# Reshaping a nanobody against a rhodanese-related sulfurtransferase

The site on this target, a rhodanese-related sulfurtransferase from Eubacteriales, posed a mixed chemical problem. Its strands placed nonpolar side chains beside long basic ones, while its loops carried acids, an arginine and a tryptophan. A binder had to cover the greasy parts without stranding the charges. All structures and binding outcomes here were computed, and none was measured in an assay.

Target sequence: MDQIEWLEKWYQKTCNGHREHFYGIEIGTLDNPGWYINIDLRETQYESLKMDEIKKEGDCDWMRCVISDGIFKGVGDCLKLKEIIQVFKPANKKSIGN

Starting nanobody: EVQLLESGGGLVQAGDSLRLSCAASGRTSIFNINGWFRQAPGKEREFVAAILVLAEFTYYADSVKGRFTISRDNAKNTVYLQMNSLKPEDTAIYYCAAASSWRSLKGLKPDEVDYWGQGTQVTVSS

The predicted pose of the binder on its target:
């Protein structure tokens, strides 16, 4: 399953009839240039998710991902959109609900 | 809800330095960009500097390049503006800004700002 499809299904799974009216996923471009992704985890089964900060520091190969205040935040260079989602995906492995 | 609180303004002489601080409180993780704007009497609010929070990349207006430095202390949720070699033309109210998106290659526009601080006066006498 590609990363966009995975994120689509993650979003669908976390909708509960209420939270999706207040919280969501935001993806956009940065004037660096690059990408940002914010994934709000509040009122999902992943609300308390933790991760170690991921940081790549290069002129043309940079990315940073954290979870802060119940939000997964990723930024990266122009070729990092997919990789940011790849970072978020493993952080969810142990939150398999039944 | 986010609140931005500036401090560090004042009256100084040309050639002096000042350091402005902007402490953020509330749900600050929803913003990717912090910045500073300024407004002189009778003029429109203009971009001064911005910093990309997670990557610490910085951008400056041409009029302040080489004299001003924006920085951020992530642990304190505080953005700073170090202003060196101040000129009378730098006299203005300085506003802290926070935004989630950024489209301009030459700076953040006022209509892209999601939250403003109250402003702090900087006056530079000759």
């Amino acid at each position: 399953m590609d990363q966009i499809e995975w994120l689509e299904k993650w979003y669908q799974k976390t909708c509960n009839g209420h939270r999706e009216h207040f919280y969501g996923i935001e993806i956009g471009t940065l004037d660096n240039p690059g990408w940002y992704i914010n994934i709000d985890l509040r009122e999902t089964q992943y609300e308390s998710l933790k991760m170690d900060e991921i940081k790549k520091e290069g002129d043309c190969d940079w990315m940073r991902c954290v979870i802060s205040d119940g939000i997964f935040k990723g930024v990266g260079d122009c070729l990092k959109l997919k990789e940011i989602i790849q970072v978020f995906k493993p952080a969810n492995k142990k939150s398999i609900g039944n | 809800e986010v609140q931005l609180l500036e401090s560090g303004g004042g009256l100084v002489q040309a050639g002096d330095s000042l350091r402005l601080s902007c402490a953020a409180s509330g749900r600050t993780s929803i913003f990717n960009i912090n910045g500073w704007f300024r407004q002189a009497p009778g003029k429109e609010r203009e971009f001064v500097a911005a910093i990309l929070v997670l990557a610490e990349f910085t951008y400056y207006a041409d009029s302040v390049k080489g004299r001003f430095t924006i920085s951020r202390d992530n642990a304190k949720n505080t953005v700073y503006l170090q202003m060196n070699s101040l000129k009378p033309e730098d006299t203005a109210i300085y506003y802290c800004a926070a935004a989630s998106s950024w489209r301009s290659l030459k700076g953040l526009k006022p209509d892209e700002v999601d939250y403003w601080g109250q402003g702090t006066q900087v006056t530079v006498s000759s």

Residues are numbered sequentially along each chain, not by an antibody scheme. Each trial mutated the reference, meaning the best design up to that point.

## 1. Leu54 to Tyr

The binder's Leu54, in CDR2, had no assignable contacts because the starting design lacked a reliable pose. The predicted result of changing it to Tyr was a setback. The variant had no reliable pose either, so contacts could not explain the loss. Leu stayed.

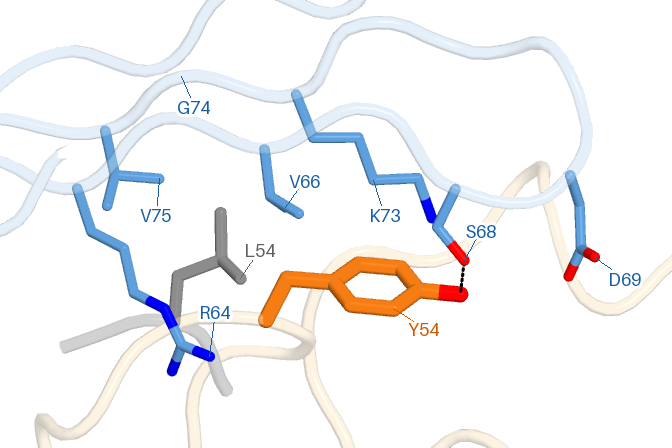
Leu54 to Tyr, with the old side chain in gray, the new one in orange and target residues, including Arg64, Val66, Lys73 and Val75, in blue. In every panel, a dashed line is a polar contact in that particular model; the description keeps to bonds found in a majority of the models.

## 2. Ser104 to Arg

The binder's Ser104, in CDR3, likewise had no defined partner. Carrying Arg there, the nanobody was predicted to bind more strongly and became the reference. A pose emerged in which Arg104 grazed the target's Asp31. Attraction between opposite charges may have helped, although the contact was light.

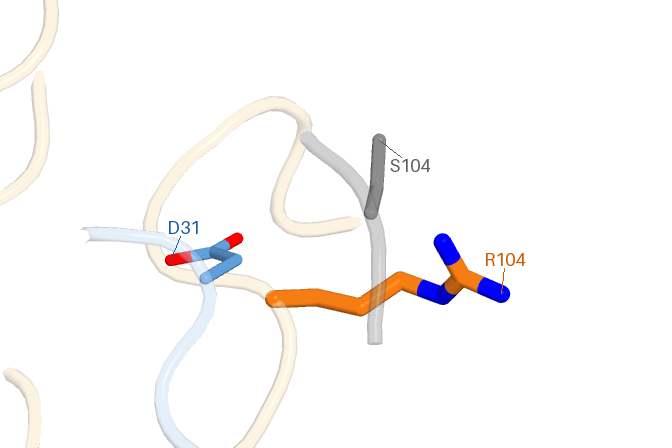
Ser104 to Arg near target Asp31, with the old binder laid onto the new pose.

## 3. Ala55 to Leu

In CDR2, Ala55 brushed the target's Trp62 and Val75. In the calculations, Leu appeared to compromise binding, and Ala was kept. Leu55 packed against target Trp62, Arg64 and Val75, but binder Leu52 lost target Leu30, and binder Leu54 lost target Gly74. The extra bulk probably displaced its neighbors.

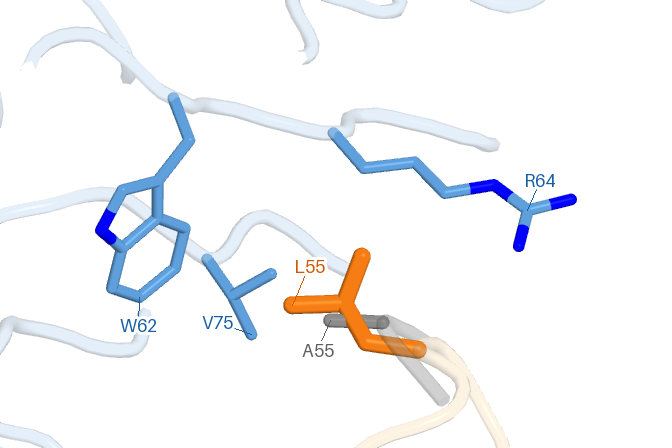
Ala55 to Leu beside target Trp62, Arg64 and Val75.

## 4. Trp102 to Val

Trp102, in CDR3, lay against the target's Leu30, Tyr36, Asn38, Lys73 and Val75. The Val variant was predicted to bind worse and was dropped. Val reached only Leu30 and Tyr36. Binder Phe31 gained a backbone hydrogen bond to target Lys73, which apparently did not make up for the lost packing.

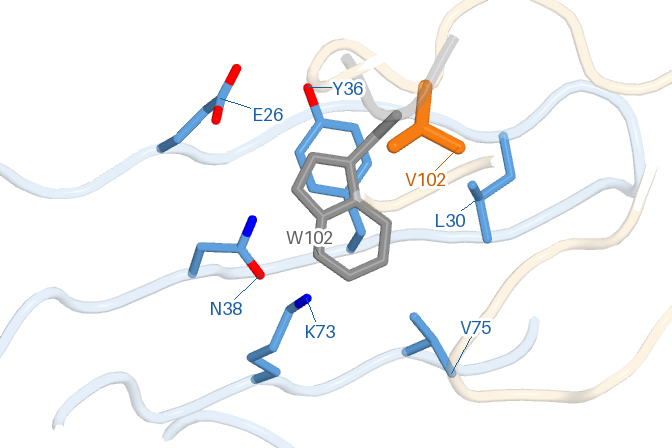
Trp102 to Val among target Leu30, Tyr36, Asn38, Lys73 and Val75.

## 5. Ser29 to Pro

Ser29, in CDR1, rested on the target's Ser68, hydrogen-bonded to Asp69 and made a backbone hydrogen bond to Lys73. Pro was a large predicted setback and was discarded. No dependable pose remained. Proline restricts the backbone and lacks an amide hydrogen, so it may have spoiled the loop's fit against Lys73.

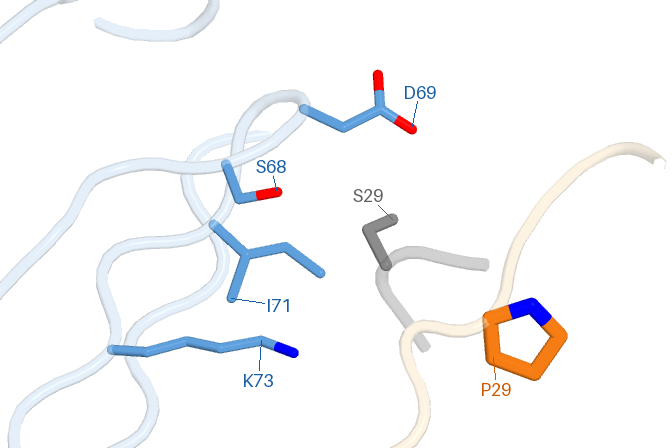
Ser29 to Pro near target Ser68, Asp69 and Lys73, with the variant laid onto the earlier design's pose.

## 6. Trp102 to Pro

The binder's Trp102 still spanned the target patch from Leu30 and Tyr36 to Val75. With Pro in its place, the nanobody was expected to be a stronger binder and became the reference.

Like Val, Pro touched only Leu30 and Tyr36. This time, however, binder Arg103 and Gly107 gained backbone hydrogen bonds to target Asp31, while binder Leu52 lost its packing on Leu30. The contrast with Val suggested that proline's ring held CDR3 in a shape suited to Asp31, repaying the loss of the large aromatic side chain.

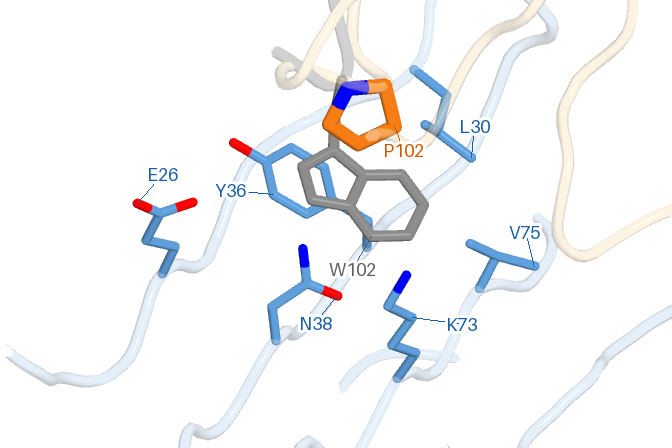
Trp102 to Pro among target Leu30, Tyr36, Asn38, Lys73 and Val75.

## 7. Phe31 to Ile

The binder's Phe31, in CDR1, made only glancing contact with target Lys73. Ile appeared to boost binding in the model and was carried forward. It touched Lys73 just as lightly, so the contacts left the gain unexplained.

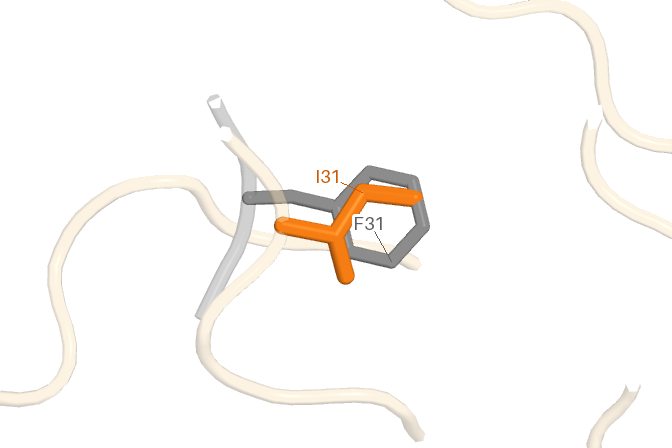
Phe31 to Ile, with no target residue close enough to be drawn.

## 8. Ser101 to Thr

Ser101, in CDR3, skimmed the target's Tyr36. The Thr variant was predicted to bind about equally well, so Ser remained. Thr kept the same faint contact, and its added methyl group seemingly found little to do.

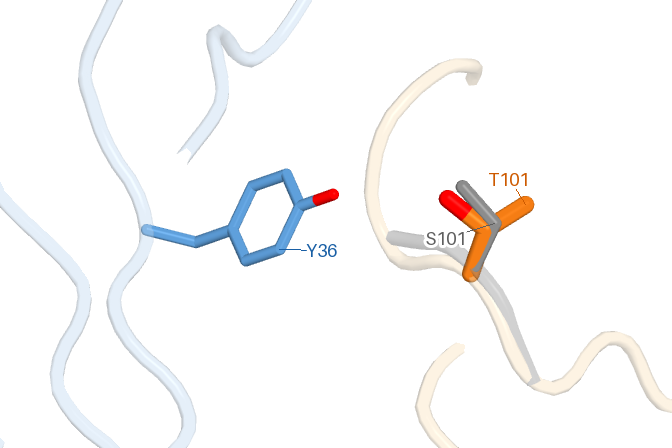
Ser101 to Thr beside target Tyr36.

## 9. Ser29 to Ala, Val53 to Leu and Ser100 to Lys

In the reference, binder Ser29 packed against and hydrogen-bonded to target Asp69, and its backbone bonded to Lys73. Val53 in CDR2 and Ser100 in CDR3 had no lasting target contacts. Together, the three mutations gave a predicted improvement, and all entered the reference.

Ala29 gave up Asp69, settled on target Ser68 and kept the backbone bond to Lys73. Leu53 and Lys100 found no steady partners. The serine hydroxyl at position 29 thus seemed dispensable, but no single mutation could be credited with the gain.

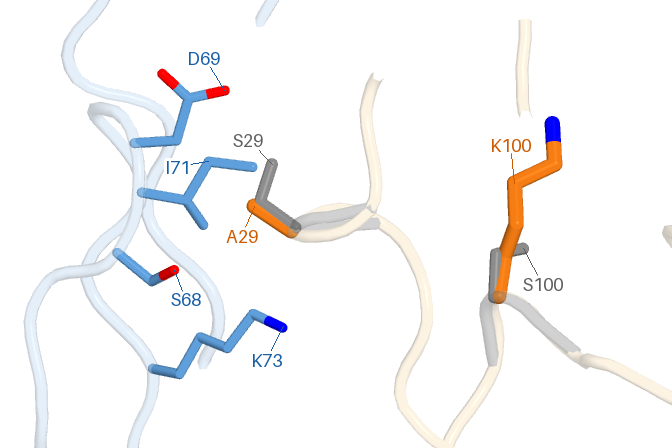
Ser29 to Ala and Ser100 to Lys, with target Ser68, Asp69, Ile71 and Lys73.

## 10. Pro102 to Arg

The binder's Pro102 sat against target Leu30 and Tyr36. Carrying Arg instead, the nanobody was predicted to be a far weaker binder, and Pro was retained. The pose became unreliable. Arg probably both relaxed the loop and brought a charge to a largely nonpolar patch.

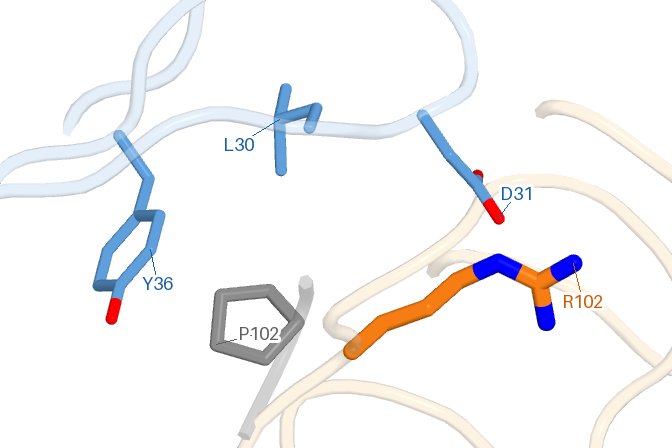
Pro102 to Arg near target Leu30, Asp31 and Tyr36, with the variant laid onto the earlier design's pose.

## 11. Phe57 to Ile

Phe57, in CDR2, packed against the target's Asn32 and Trp62. By the calculations, Ile appeared neutral, and Phe stayed. Ile kept both contacts, and binder Ala55 gained packing on Trp62. An aromatic ring did not seem necessary here.

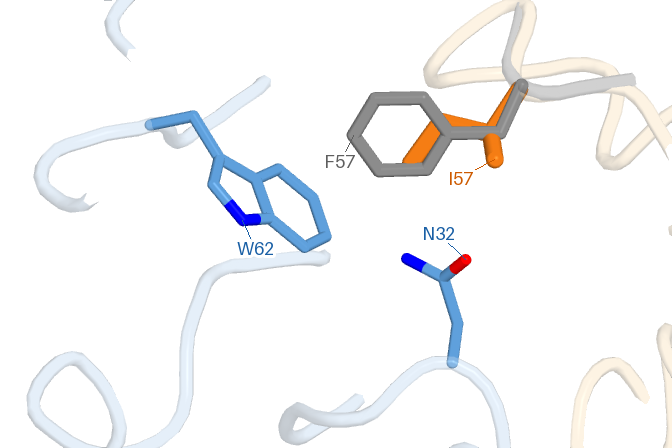
Phe57 to Ile beside target Asn32 and Trp62.

## 12. Arg103 to Ser

Arg103, in CDR3, shared a backbone-to-backbone hydrogen bond with target Asp31. The Ser variant bound about equally in the prediction and was not adopted. It preserved that bond and added one to the backbone of target Thr29, without evident benefit. The main chain probably mattered most at this position.

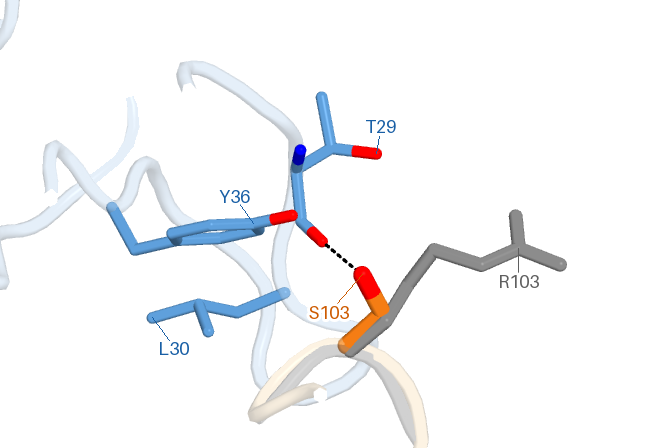
Arg103 to Ser near target Thr29, Leu30 and Tyr36.

## 13. Phe57 to Met

The binder's Phe57 still covered target Asn32 and Trp62. Met was predicted to be a neutral change, leaving the reference as it was. It held on to Trp62 but lost Asn32, which binder Lys106 now touched. As with Ile, a sizable nonpolar group against Trp62 seemed sufficient.

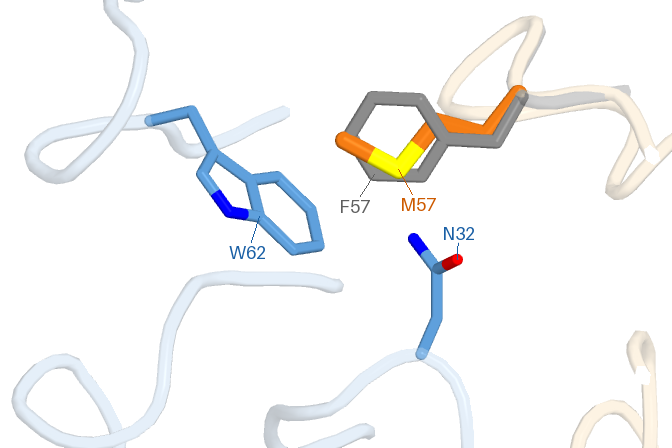
Phe57 to Met beside target Asn32 and Trp62.

## 14. Arg27 to Asn, Ala29 to Gly and Leu54 to Lys

Arg27, in CDR1, packed against target Arg42 despite their like charges. Binder Ala29 touched target Ser68 and bonded through its backbone to Lys73. Binder Leu54 lay among target Arg64, Val66, Lys73, Gly74 and Val75, with a backbone hydrogen bond to Arg64. Carrying all three mutations, the nanobody was expected to bind far more weakly and was set aside.

No reliable pose survived. Lys54 may have clashed electrostatically with Arg64 and Lys73 while covering the valines poorly, and Gly29 may have loosened CDR1. The trial could not separate these effects from that of Asn27.

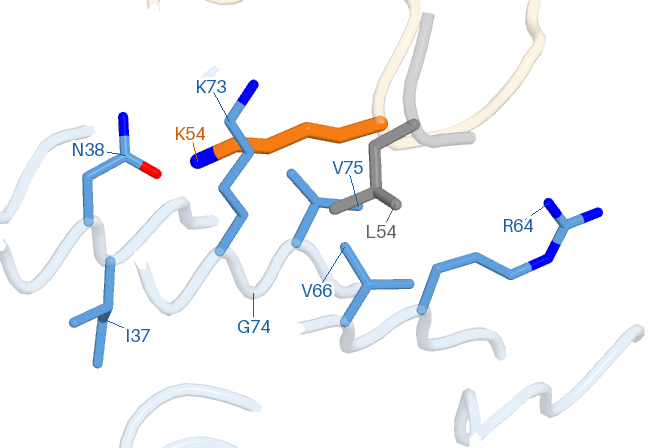
Leu54 to Lys near target Arg64, Val66, Lys73 and Val75, with the variant laid onto the earlier design's pose.

## 15. Arg103 to Gln

The binder's Arg103 again met target Asp31 backbone to backbone. Gln appeared to leave computed binding unchanged, and Arg was kept. The bond persisted, as it had with Ser, suggesting that this position did not need a positive charge.

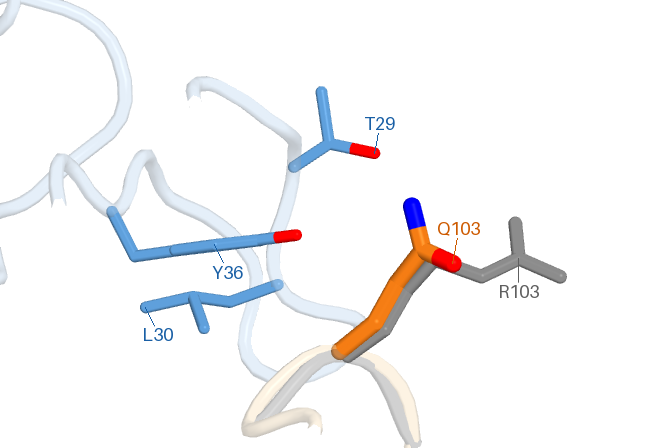
Arg103 to Gln near target Thr29, Leu30 and Tyr36.

## 16. Arg104 to Glu

The binder's Arg104 lightly touched target Asp31. The Glu variant was predicted to bind worse and was not kept. Its carboxylate lay close to that of Asp31, making repulsion the likely cause. This agreed with the earlier gain from Ser to Arg.

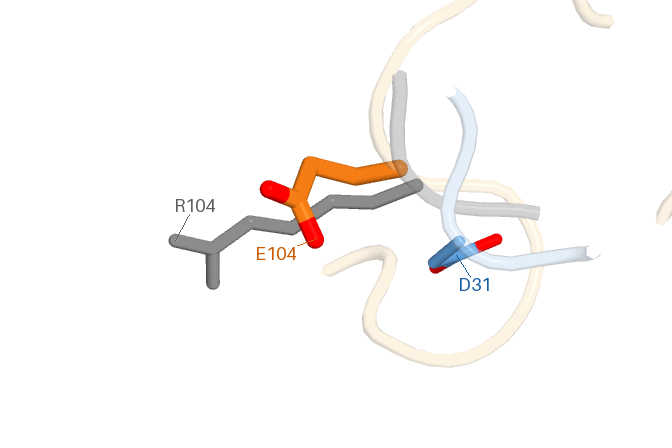
Arg104 to Glu beside target Asp31.

## What the predictions favor at this site

The best design came from trial 9 and carried Ser29 to Ala, Phe31 to Ile, Val53 to Leu, Ser100 to Lys, Trp102 to Pro and Ser104 to Arg. It was predicted to bind far better than the starting nanobody, with a confidently modelled interface.

Final nanobody: EVQLLESGGGLVQAGDSLRLSCAASGRTAIININGWFRQAPGKEREFVAAILLLAEFTYYADSVKGRFTISRDNAKNTVYLQMNSLKPEDTAIYYCAAAKSPRRLKGLKPDEVDYWGQGTQVTVSS

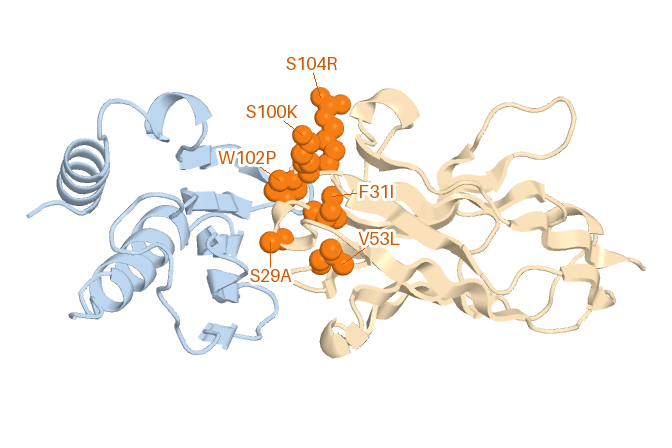
The final complex, with the target in pale blue, the binder in pale orange and side chains that differ from the start as orange spheres.

The predictions favored a CDR3 shaped around target Asp31, which made hydrogen bonds with the backbones of binder Arg103, Leu105, Lys106 and Gly107. Pro was the best residue tried at position 102, against target Leu30 and Tyr36, and Arg was the best at 104. Position 103 accepted Arg, Ser or Gln.

In CDR2, the modelled interface relied on nonpolar packing: Leu52 on target Leu30, Leu54 on the patch around target Val66 and Val75, and Phe, Ile or Met at 57 on target Trp62. CDR1 held target Lys73 through the backbones of Ala29 and Ile31 and a hydrogen bond from the binder's own Asn32. Small Ala or Ser fitted position 29, and Ile was preferred to Phe at 31.

The predictions argued against Pro at binder position 29, Tyr at 54, a bulky Leu at 55, Val or Arg at 102, and an acid at 104. Lys at 54 was also suspect, though it was tested only alongside other mutations.